# Designing a minibinder for a Dabb family protein

The target is a Dabb family protein from Candidatus Faecousia sp.

Target sequence: MLRHIVCWKLKGTAEEQERVVCRFREMMDDLQKILPEILSCSIGVNLHEGEEAFDLCVDETFADQPTLEYYLYYPDHVAIRDYMSASSYDKMVFDFLY

Starting binder sequence: SNYALQIASVAKEGEEAKGLKVADRIAALEQLLMRIHSTLAKLFKKQMEAPSQKTKDLIAAGERVLKELRKDDKEAEAEYAVLTGAPSHQ

Predicted structure:
Amino acid sequence: MLRHIVCWKLKGTAEEQERVVCRFREMMDDLQKILPEILSCSIGVNLHEGEEAFDLCVDETFADQPTLEYYLYYPDHVAIRDYMSASSYDKMVFDFLY
Amino acid sequence: SNYALQIASVAKEGEEAKGLKVADRIAALEQLLMRIHSTLAKLFKKQMEAPSQKTKDLIAAGERVLKELRKDDKEAEAEYAVLTGAPSHQ
């Protein structure tokens, strides 16, 4: 099993950030309907405050590294990645086997 | 890279796996899923970098194989759960 964790620091006002979060949830919900390879998906807004705090996190589970690579390059995921890249100024990625 | 051969090989081995006992069939299907996922990831990258109809046709062929493997794996996992009383991973 492989865990894929991504966090972002979002651009803009609180209102703009809330719209990004809502849009991200919608796109991820749609993707989950078509990709059974996404074994689990949790999306959270950070409760921790401060300059070090990321704003949004996604926590996903996949069977293995080849399955994650299929997901990462799947066209609908690439569209989500591009949206989040345009909407954020920092990103952290953490992949681990468990 | 001969992607057409990779896809055809996975499809053929998927058909051959249907003759295996359920535990061996699951193991075979999981390995085939890993292979087709890897091939499709490479084809998606190729299509992004250099769009072509040939690559699109290969992606379509690979996606058809993947759909069949997903179905076969889901059915094998359900069969295994019934035979062993173990929870399905669906």

Every complex described here is a model, and every binding outcome is predicted from those models rather than measured.

## The middle of the interface

What happens when the starting binder takes K45E in helix 2 and E63R in helix 3?

Result: Computed binding goes down sharply. Binder K45 originally packs against target Y73, and binder E63 makes a hydrogen bond to target Y70. With both charges reversed, the model cannot place the binder reliably. Either edit could be responsible, and the starting design remains the best so far.

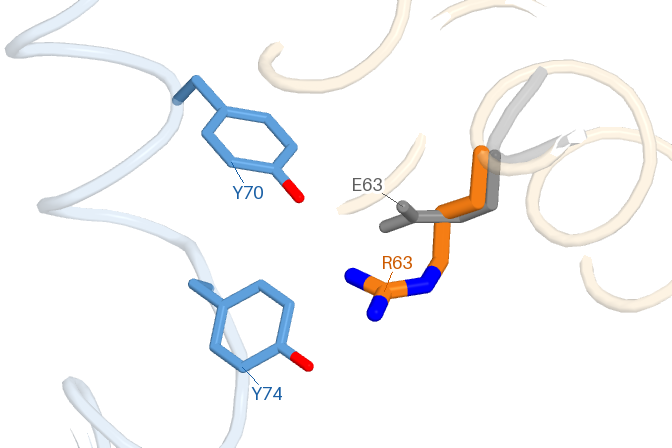
Binder E63R, overlaid on the earlier design's pose near target Y70 and Y74, with the old side chain gray, the new one orange and target residues blue. These views use one predicted model apiece and draw its polar contacts as dashes; a bond that most other predictions lack is treated as absent in the text.

How does F44K, in binder helix 2, fare on its own?

Result: The predicted effect is strongly negative, and the edit is dropped. Binder F44 rests against target Y70, Y73, Y74 and P75, a cluster of rings, whereas the lysine variant has no dependable binding pose. Lysine probably brings a charge that is costly to bury on this largely nonpolar surface.

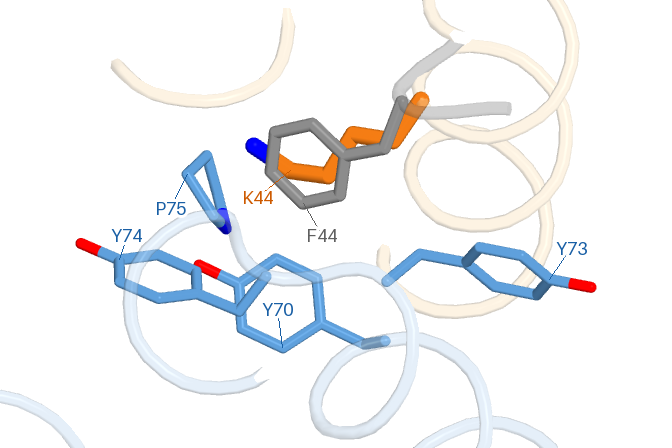
Binder F44K beside target Y70, Y73, Y74 and P75.

What does the calculation make of E63W in binder helix 3?

Result: Computed binding is about the same. Tryptophan, whose ring NH can donate a hydrogen bond, keeps a bond to target Y70 and adds packing against Y74. The position can evidently hold a large side chain, but the added contact brings no clear benefit, so E63 stays.

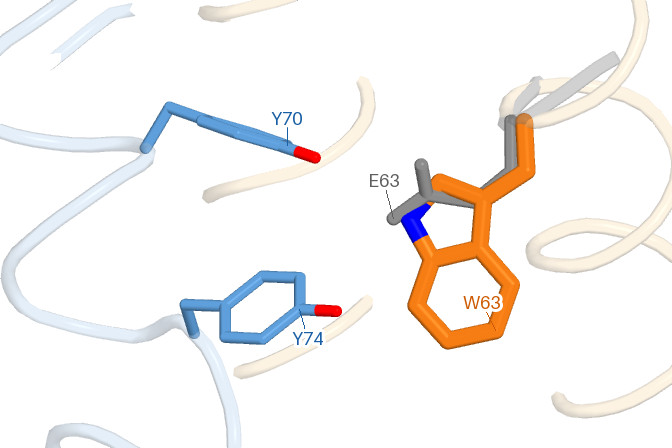
Binder E63W with target Y70 and Y74.

What follows from pairing H37F in binder helix 2 with L66G in helix 3?

Result: The calculation strongly disfavors the pair, and neither edit is kept. Binder H37 forms hydrogen bonds to target E37 and T67 and packs against both, as well as P66 and Y70. Binder L66 also leans on target Y70.

Phenylalanine cannot make the histidine's hydrogen bonds, while glycine removes the leucine's packing and tends to destabilize a helix. Either could explain why the variant's position on the target becomes uncertain.

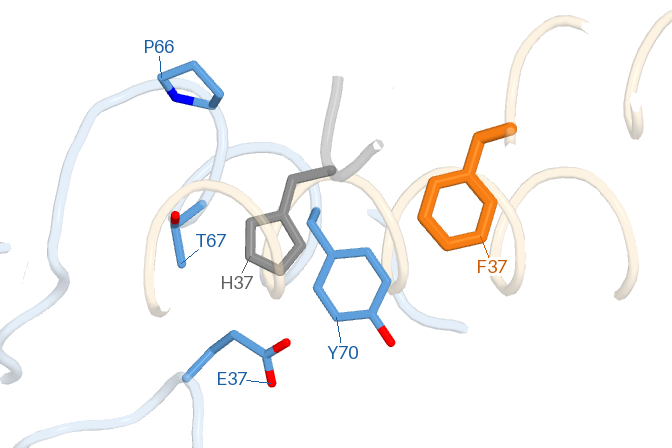
Binder H37F, overlaid on the earlier design's pose, with target E37, P66, T67 and Y70.

Suppose the binder takes F44L in helix 2 and V82A in helix 3. Which way does the prediction move?

Result: Computed binding goes up, and this variant becomes the best design so far. Binder L44 touches the same target residues as the phenylalanine: Y70, Y73, Y74 and P75. Nearby, binder A41 and E63 gain packing against target Y70, and binder M48 gains it against Y73.

The smaller, still hydrophobic leucine may let its neighbors settle closer. Binder position 82 has no lasting target contact before or after, but the edits come together, so the gain cannot be assigned to leucine alone.

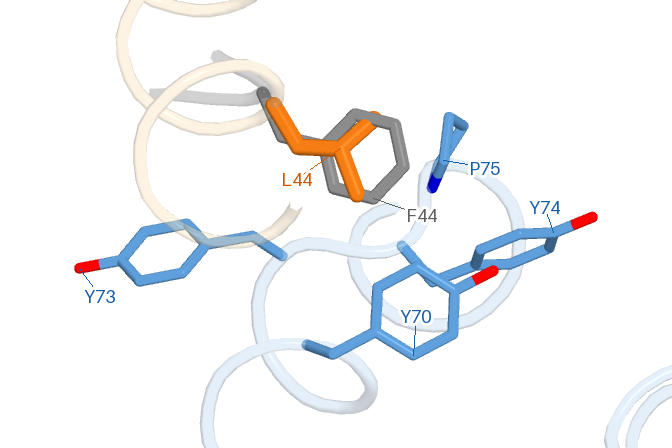
Binder F44L among target Y70, Y73, Y74 and P75.

On this new background, what comes of A41V in binder helix 2 with E63M in helix 3?

Result: The predicted effect is large and negative, so both edits are discarded. Binder V41 keeps alanine's contacts with target E69 and Y70 and also reaches Y73. Binder M63 touches target Y74 but gives up both the hydrogen bond and the packing with Y70. The lost bond is a plausible cause, though the branched valine may also fit poorly.

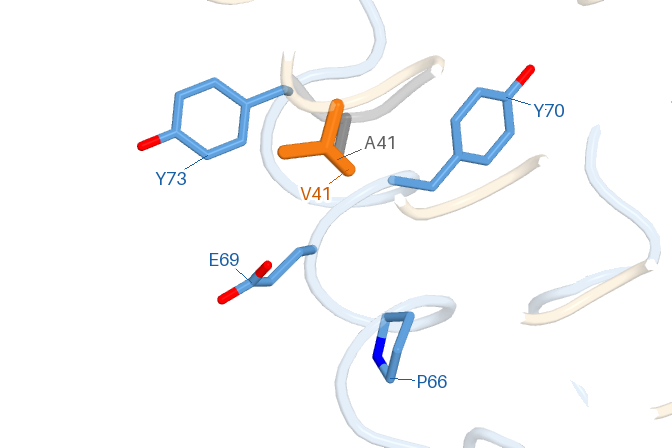
Binder A41V with target P66, E69, Y70 and Y73.

## Helix 1 and the contact face

What does S9Q do in binder helix 1?

Result: The calculation favors it, and Q9 joins L44 and A82 in the best design so far. Neither serine nor glutamine makes a consistent contact with the target here, so the contacts do not explain the gain. Glutamine generally suits a helix better than serine, and it may help the binder hold its fold.

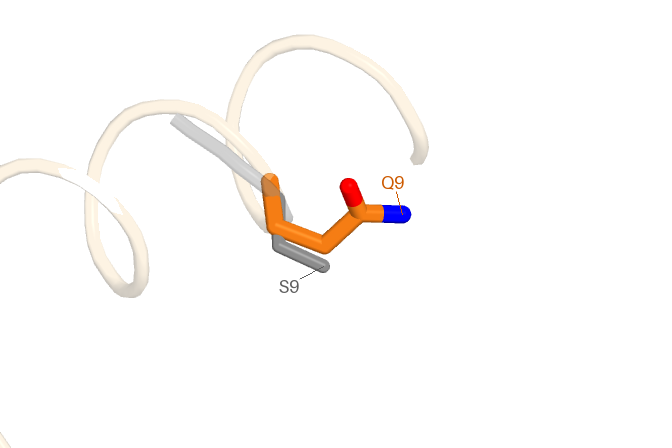
Binder S9Q, with no target residue close enough to be drawn.

How does binder helix 2 respond to M34P together with L44K?

Result: Computed binding falls steeply, and the pair is set aside. Binder M34 normally packs against target D64 and P66. Binder L44, in the best design so far, lies against target Y70, Y73 and P75, with Y74 no longer a regular contact.

The variant has no reliable placement on the target. Lysine at 44 has already had that effect alone, and proline may add to the damage by interrupting the helix's backbone hydrogen bonds.

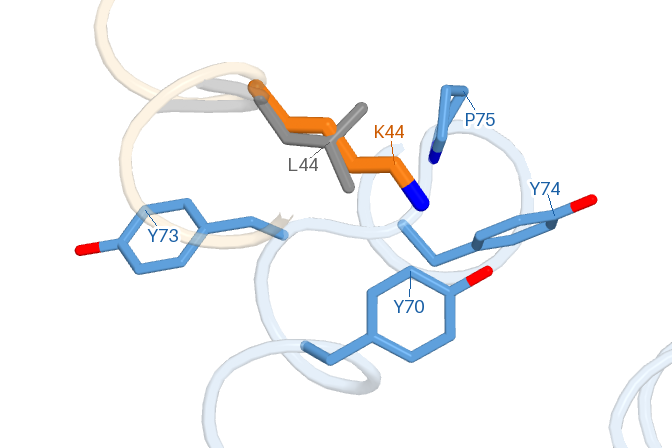
Binder L44K, overlaid on the earlier design's pose, near target Y70, Y73, Y74 and P75.

What about M34L with H37N, both in binder helix 2?

Result: This pair is heavily disfavored by the calculation and is not carried forward. The model no longer settles on a complex, so nothing can be said of new contacts. Leucine preserves the hydrophobic character of binder M34, next to target D64 and P66. Asparagine can form hydrogen bonds, but it lacks the reach and ring with which binder H37 engages target E37, P66, T67 and Y70.

Both variants that replace H37 lose a reliable pose. That points toward the histidine, although each carries a second edit.

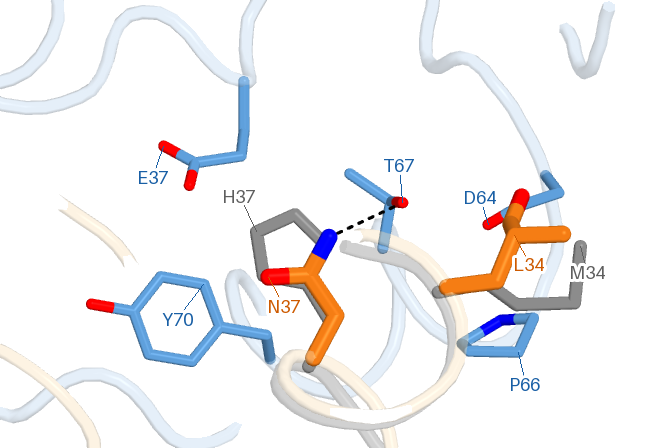
Binder H37N and M34L with target E37, D64, P66, T67 and Y70.

Where does E63Y, in binder helix 3, leave the design?

Result: Computed binding goes far down, and E63 is retained. Binder Y63 packs against target Y70 and Y74 but makes no hydrogen bond to Y70, despite having a hydroxyl group. The comparison with tryptophan is useful: both rings reach target Y74, yet only the one that keeps the hydrogen bond preserves computed binding. They are tried on different backgrounds, but the contrast suggests that this bond matters more than extra packing.

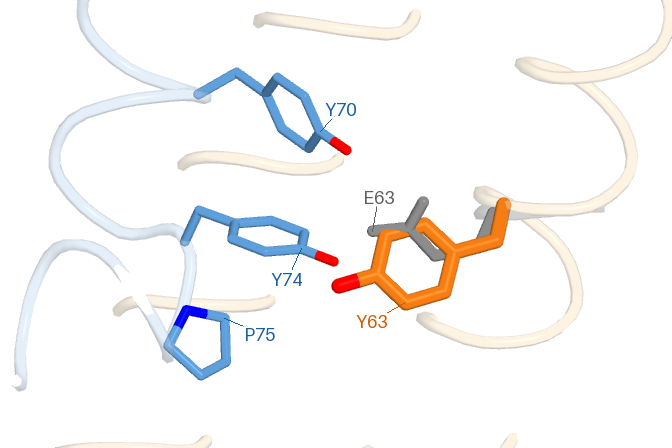
Binder E63Y beside target Y70, Y74 and P75.

## Helix 3 and its surroundings

What is the effect of K54E in binder helix 3 combined with S88P in the loop near its C terminus?

Result: The predicted effect is positive, and both edits enter the best design so far. Neither position holds a contact with the target, before or after, so the interface offers no direct explanation. Glutamate near the start of a helix can stabilize it, and proline can stiffen a loop, but these remain possibilities that this variant cannot separate.

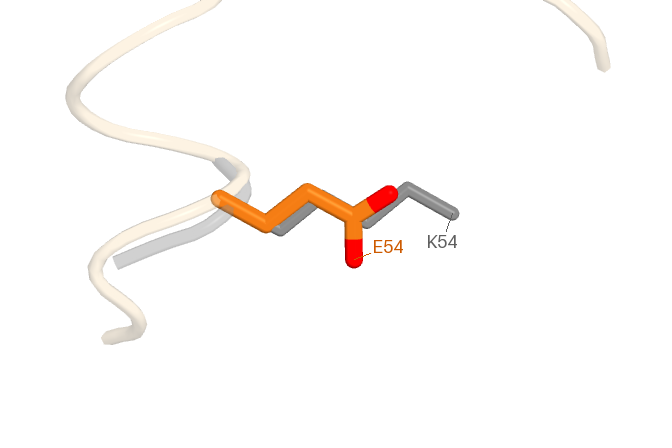
Binder K54E, with no target residue near enough to appear.

How do E63V and L66M, a turn apart in binder helix 3, affect the prediction?

Result: Computed binding drops substantially, and neither is adopted. Binder M66 still packs against target Y70, as the leucine does. Binder V63, short and nonpolar, loses the glutamate's hydrogen bond and packing with Y70 and finds no stable contact in their place. Position 63 is the likelier source of the drop, although L66M is not tried alone.

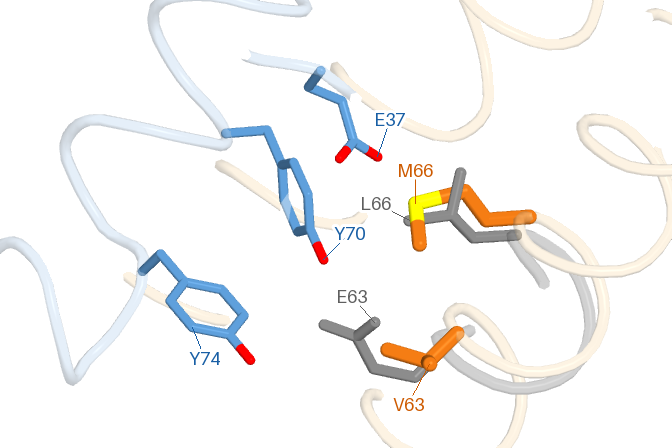
Binder L66M and E63V with target E37, Y70 and Y74.

What happens with R70E, farther along binder helix 3?

Result: The calculation disfavors it by a wide margin, so the arginine stays. Binder R70 packs against target P36 and forms a salt bridge with target E37, both in a loop. With glutamate there, the model finds no trustworthy arrangement of the two proteins. The likely reason is that an attraction between opposite charges gives way to repulsion between two acids.

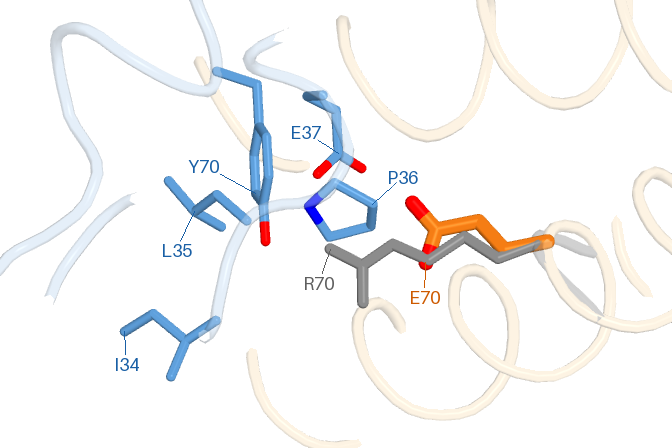
Binder R70E, overlaid on the earlier design's pose, with target I34, L35, P36, E37 and Y70.

What does the binder make of A41M in helix 2 alongside E63D in helix 3?

Result: The predicted effect is strongly negative, and the best design so far is unchanged. Binder M41, like the earlier valine, adds target Y73 to its contacts with E69 and Y70. Binder D63 keeps the negative charge but is one carbon shorter than glutamate, and it only grazes target Y70, without the hydrogen bond.

Charge alone may therefore be insufficient at 63. Crowding at 41 is also possible, but both larger residues there come with the loss of this bond, so their own cost is unknown.

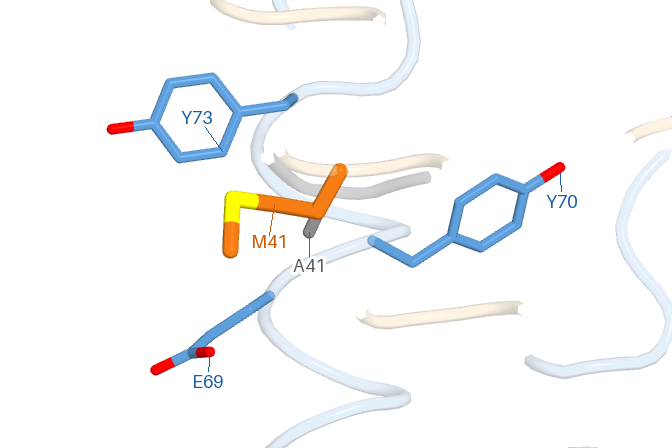
Binder A41M with target E69, Y70 and Y73.

## Outer positions and helix 2

How does L5Q in binder helix 1 fare with Q53K in helix 3?

Result: Computed binding is essentially unchanged. Neither the old nor the new side chains stay in touch with the target, which is consistent with the neutral outcome. The edits are not carried forward.

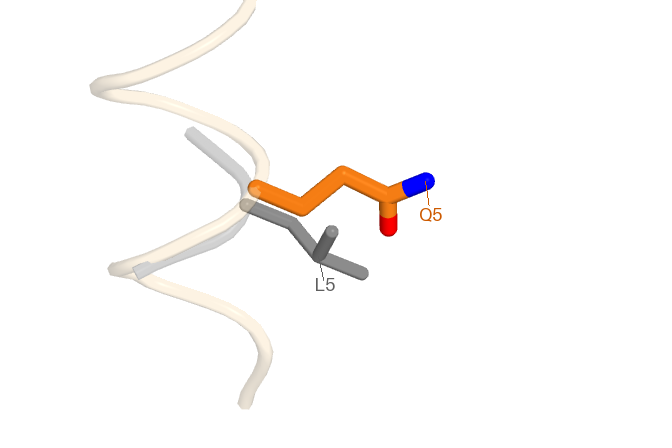
Binder L5Q, with no target residue within drawing range.

What comes of M34F and L40M in binder helix 2?

Result: The predicted effect is roughly neutral, and the pair is not kept. Binder F34 packs against target D64 and P66, as methionine does, and binder M40 preserves leucine's contact with target Y70. Elsewhere, binder S38 gains a contact with target P66, while binder L44 loses its contact with P75. Both edited positions appear to tolerate another sizable hydrophobic side chain.

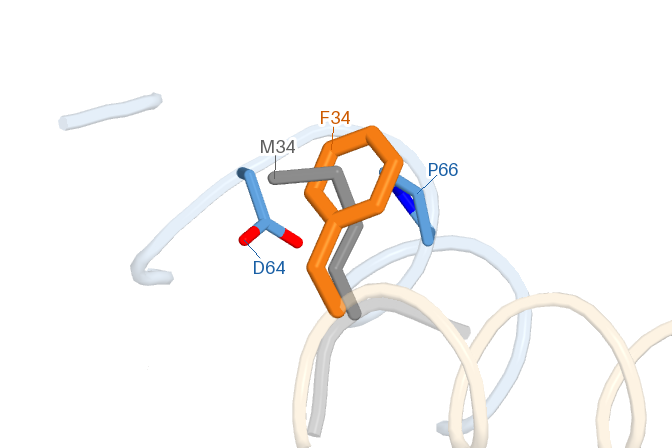
Binder M34F beside target D64 and P66.

## The interface as a whole

The best design overall carries S9Q, F44L, K54E, V82A and S88P. Its computed binding is far above that of the start, and its modeled interface is confident. Of the five edited positions, only 44 makes steady contact with the target.

Final binder sequence: SNYALQIAQVAKEGEEAKGLKVADRIAALEQLLMRIHSTLAKLLKKQMEAPSQETKDLIAAGERVLKELRKDDKEAEAEYAALTGAPPHQ

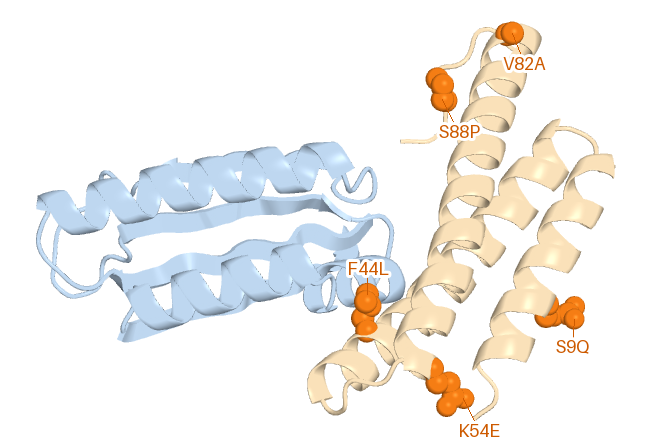
The whole final complex, with the target pale blue, the binder pale orange and the side chains that differ from the start as orange spheres.

The predictions favor a binder whose helices 2 and 3 gather around target Y70, which is contacted by binder H37, L40, A41, L44, E63 and L66. Position 44 calls for a hydrophobic side chain against target Y70, Y73 and P75, with leucine present in the best design. Binder K45 and M48 extend this packing over target Y73, and M48 reaches V78. Positions 34 and 40 accept some hydrophobic variation, while the evidence for small A41 and hydrophobic L66 comes only from paired edits.

Three polar interactions appear worth preserving: binder H37 bonding to target E37 and T67, binder R70 pairing with target E37, and binder position 63 bonding to target Y70, through glutamate or, in one variant, tryptophan.

The calculations argue against lysine at binder 44, glutamate at binder 70, and trading the hydrogen bond at 63 for extra packing. With less certainty, they also discourage replacing H37 or putting proline or glycine into the contacting helices. Positions away from the target are worth exploring too, since edits there can raise computed binding without touching it.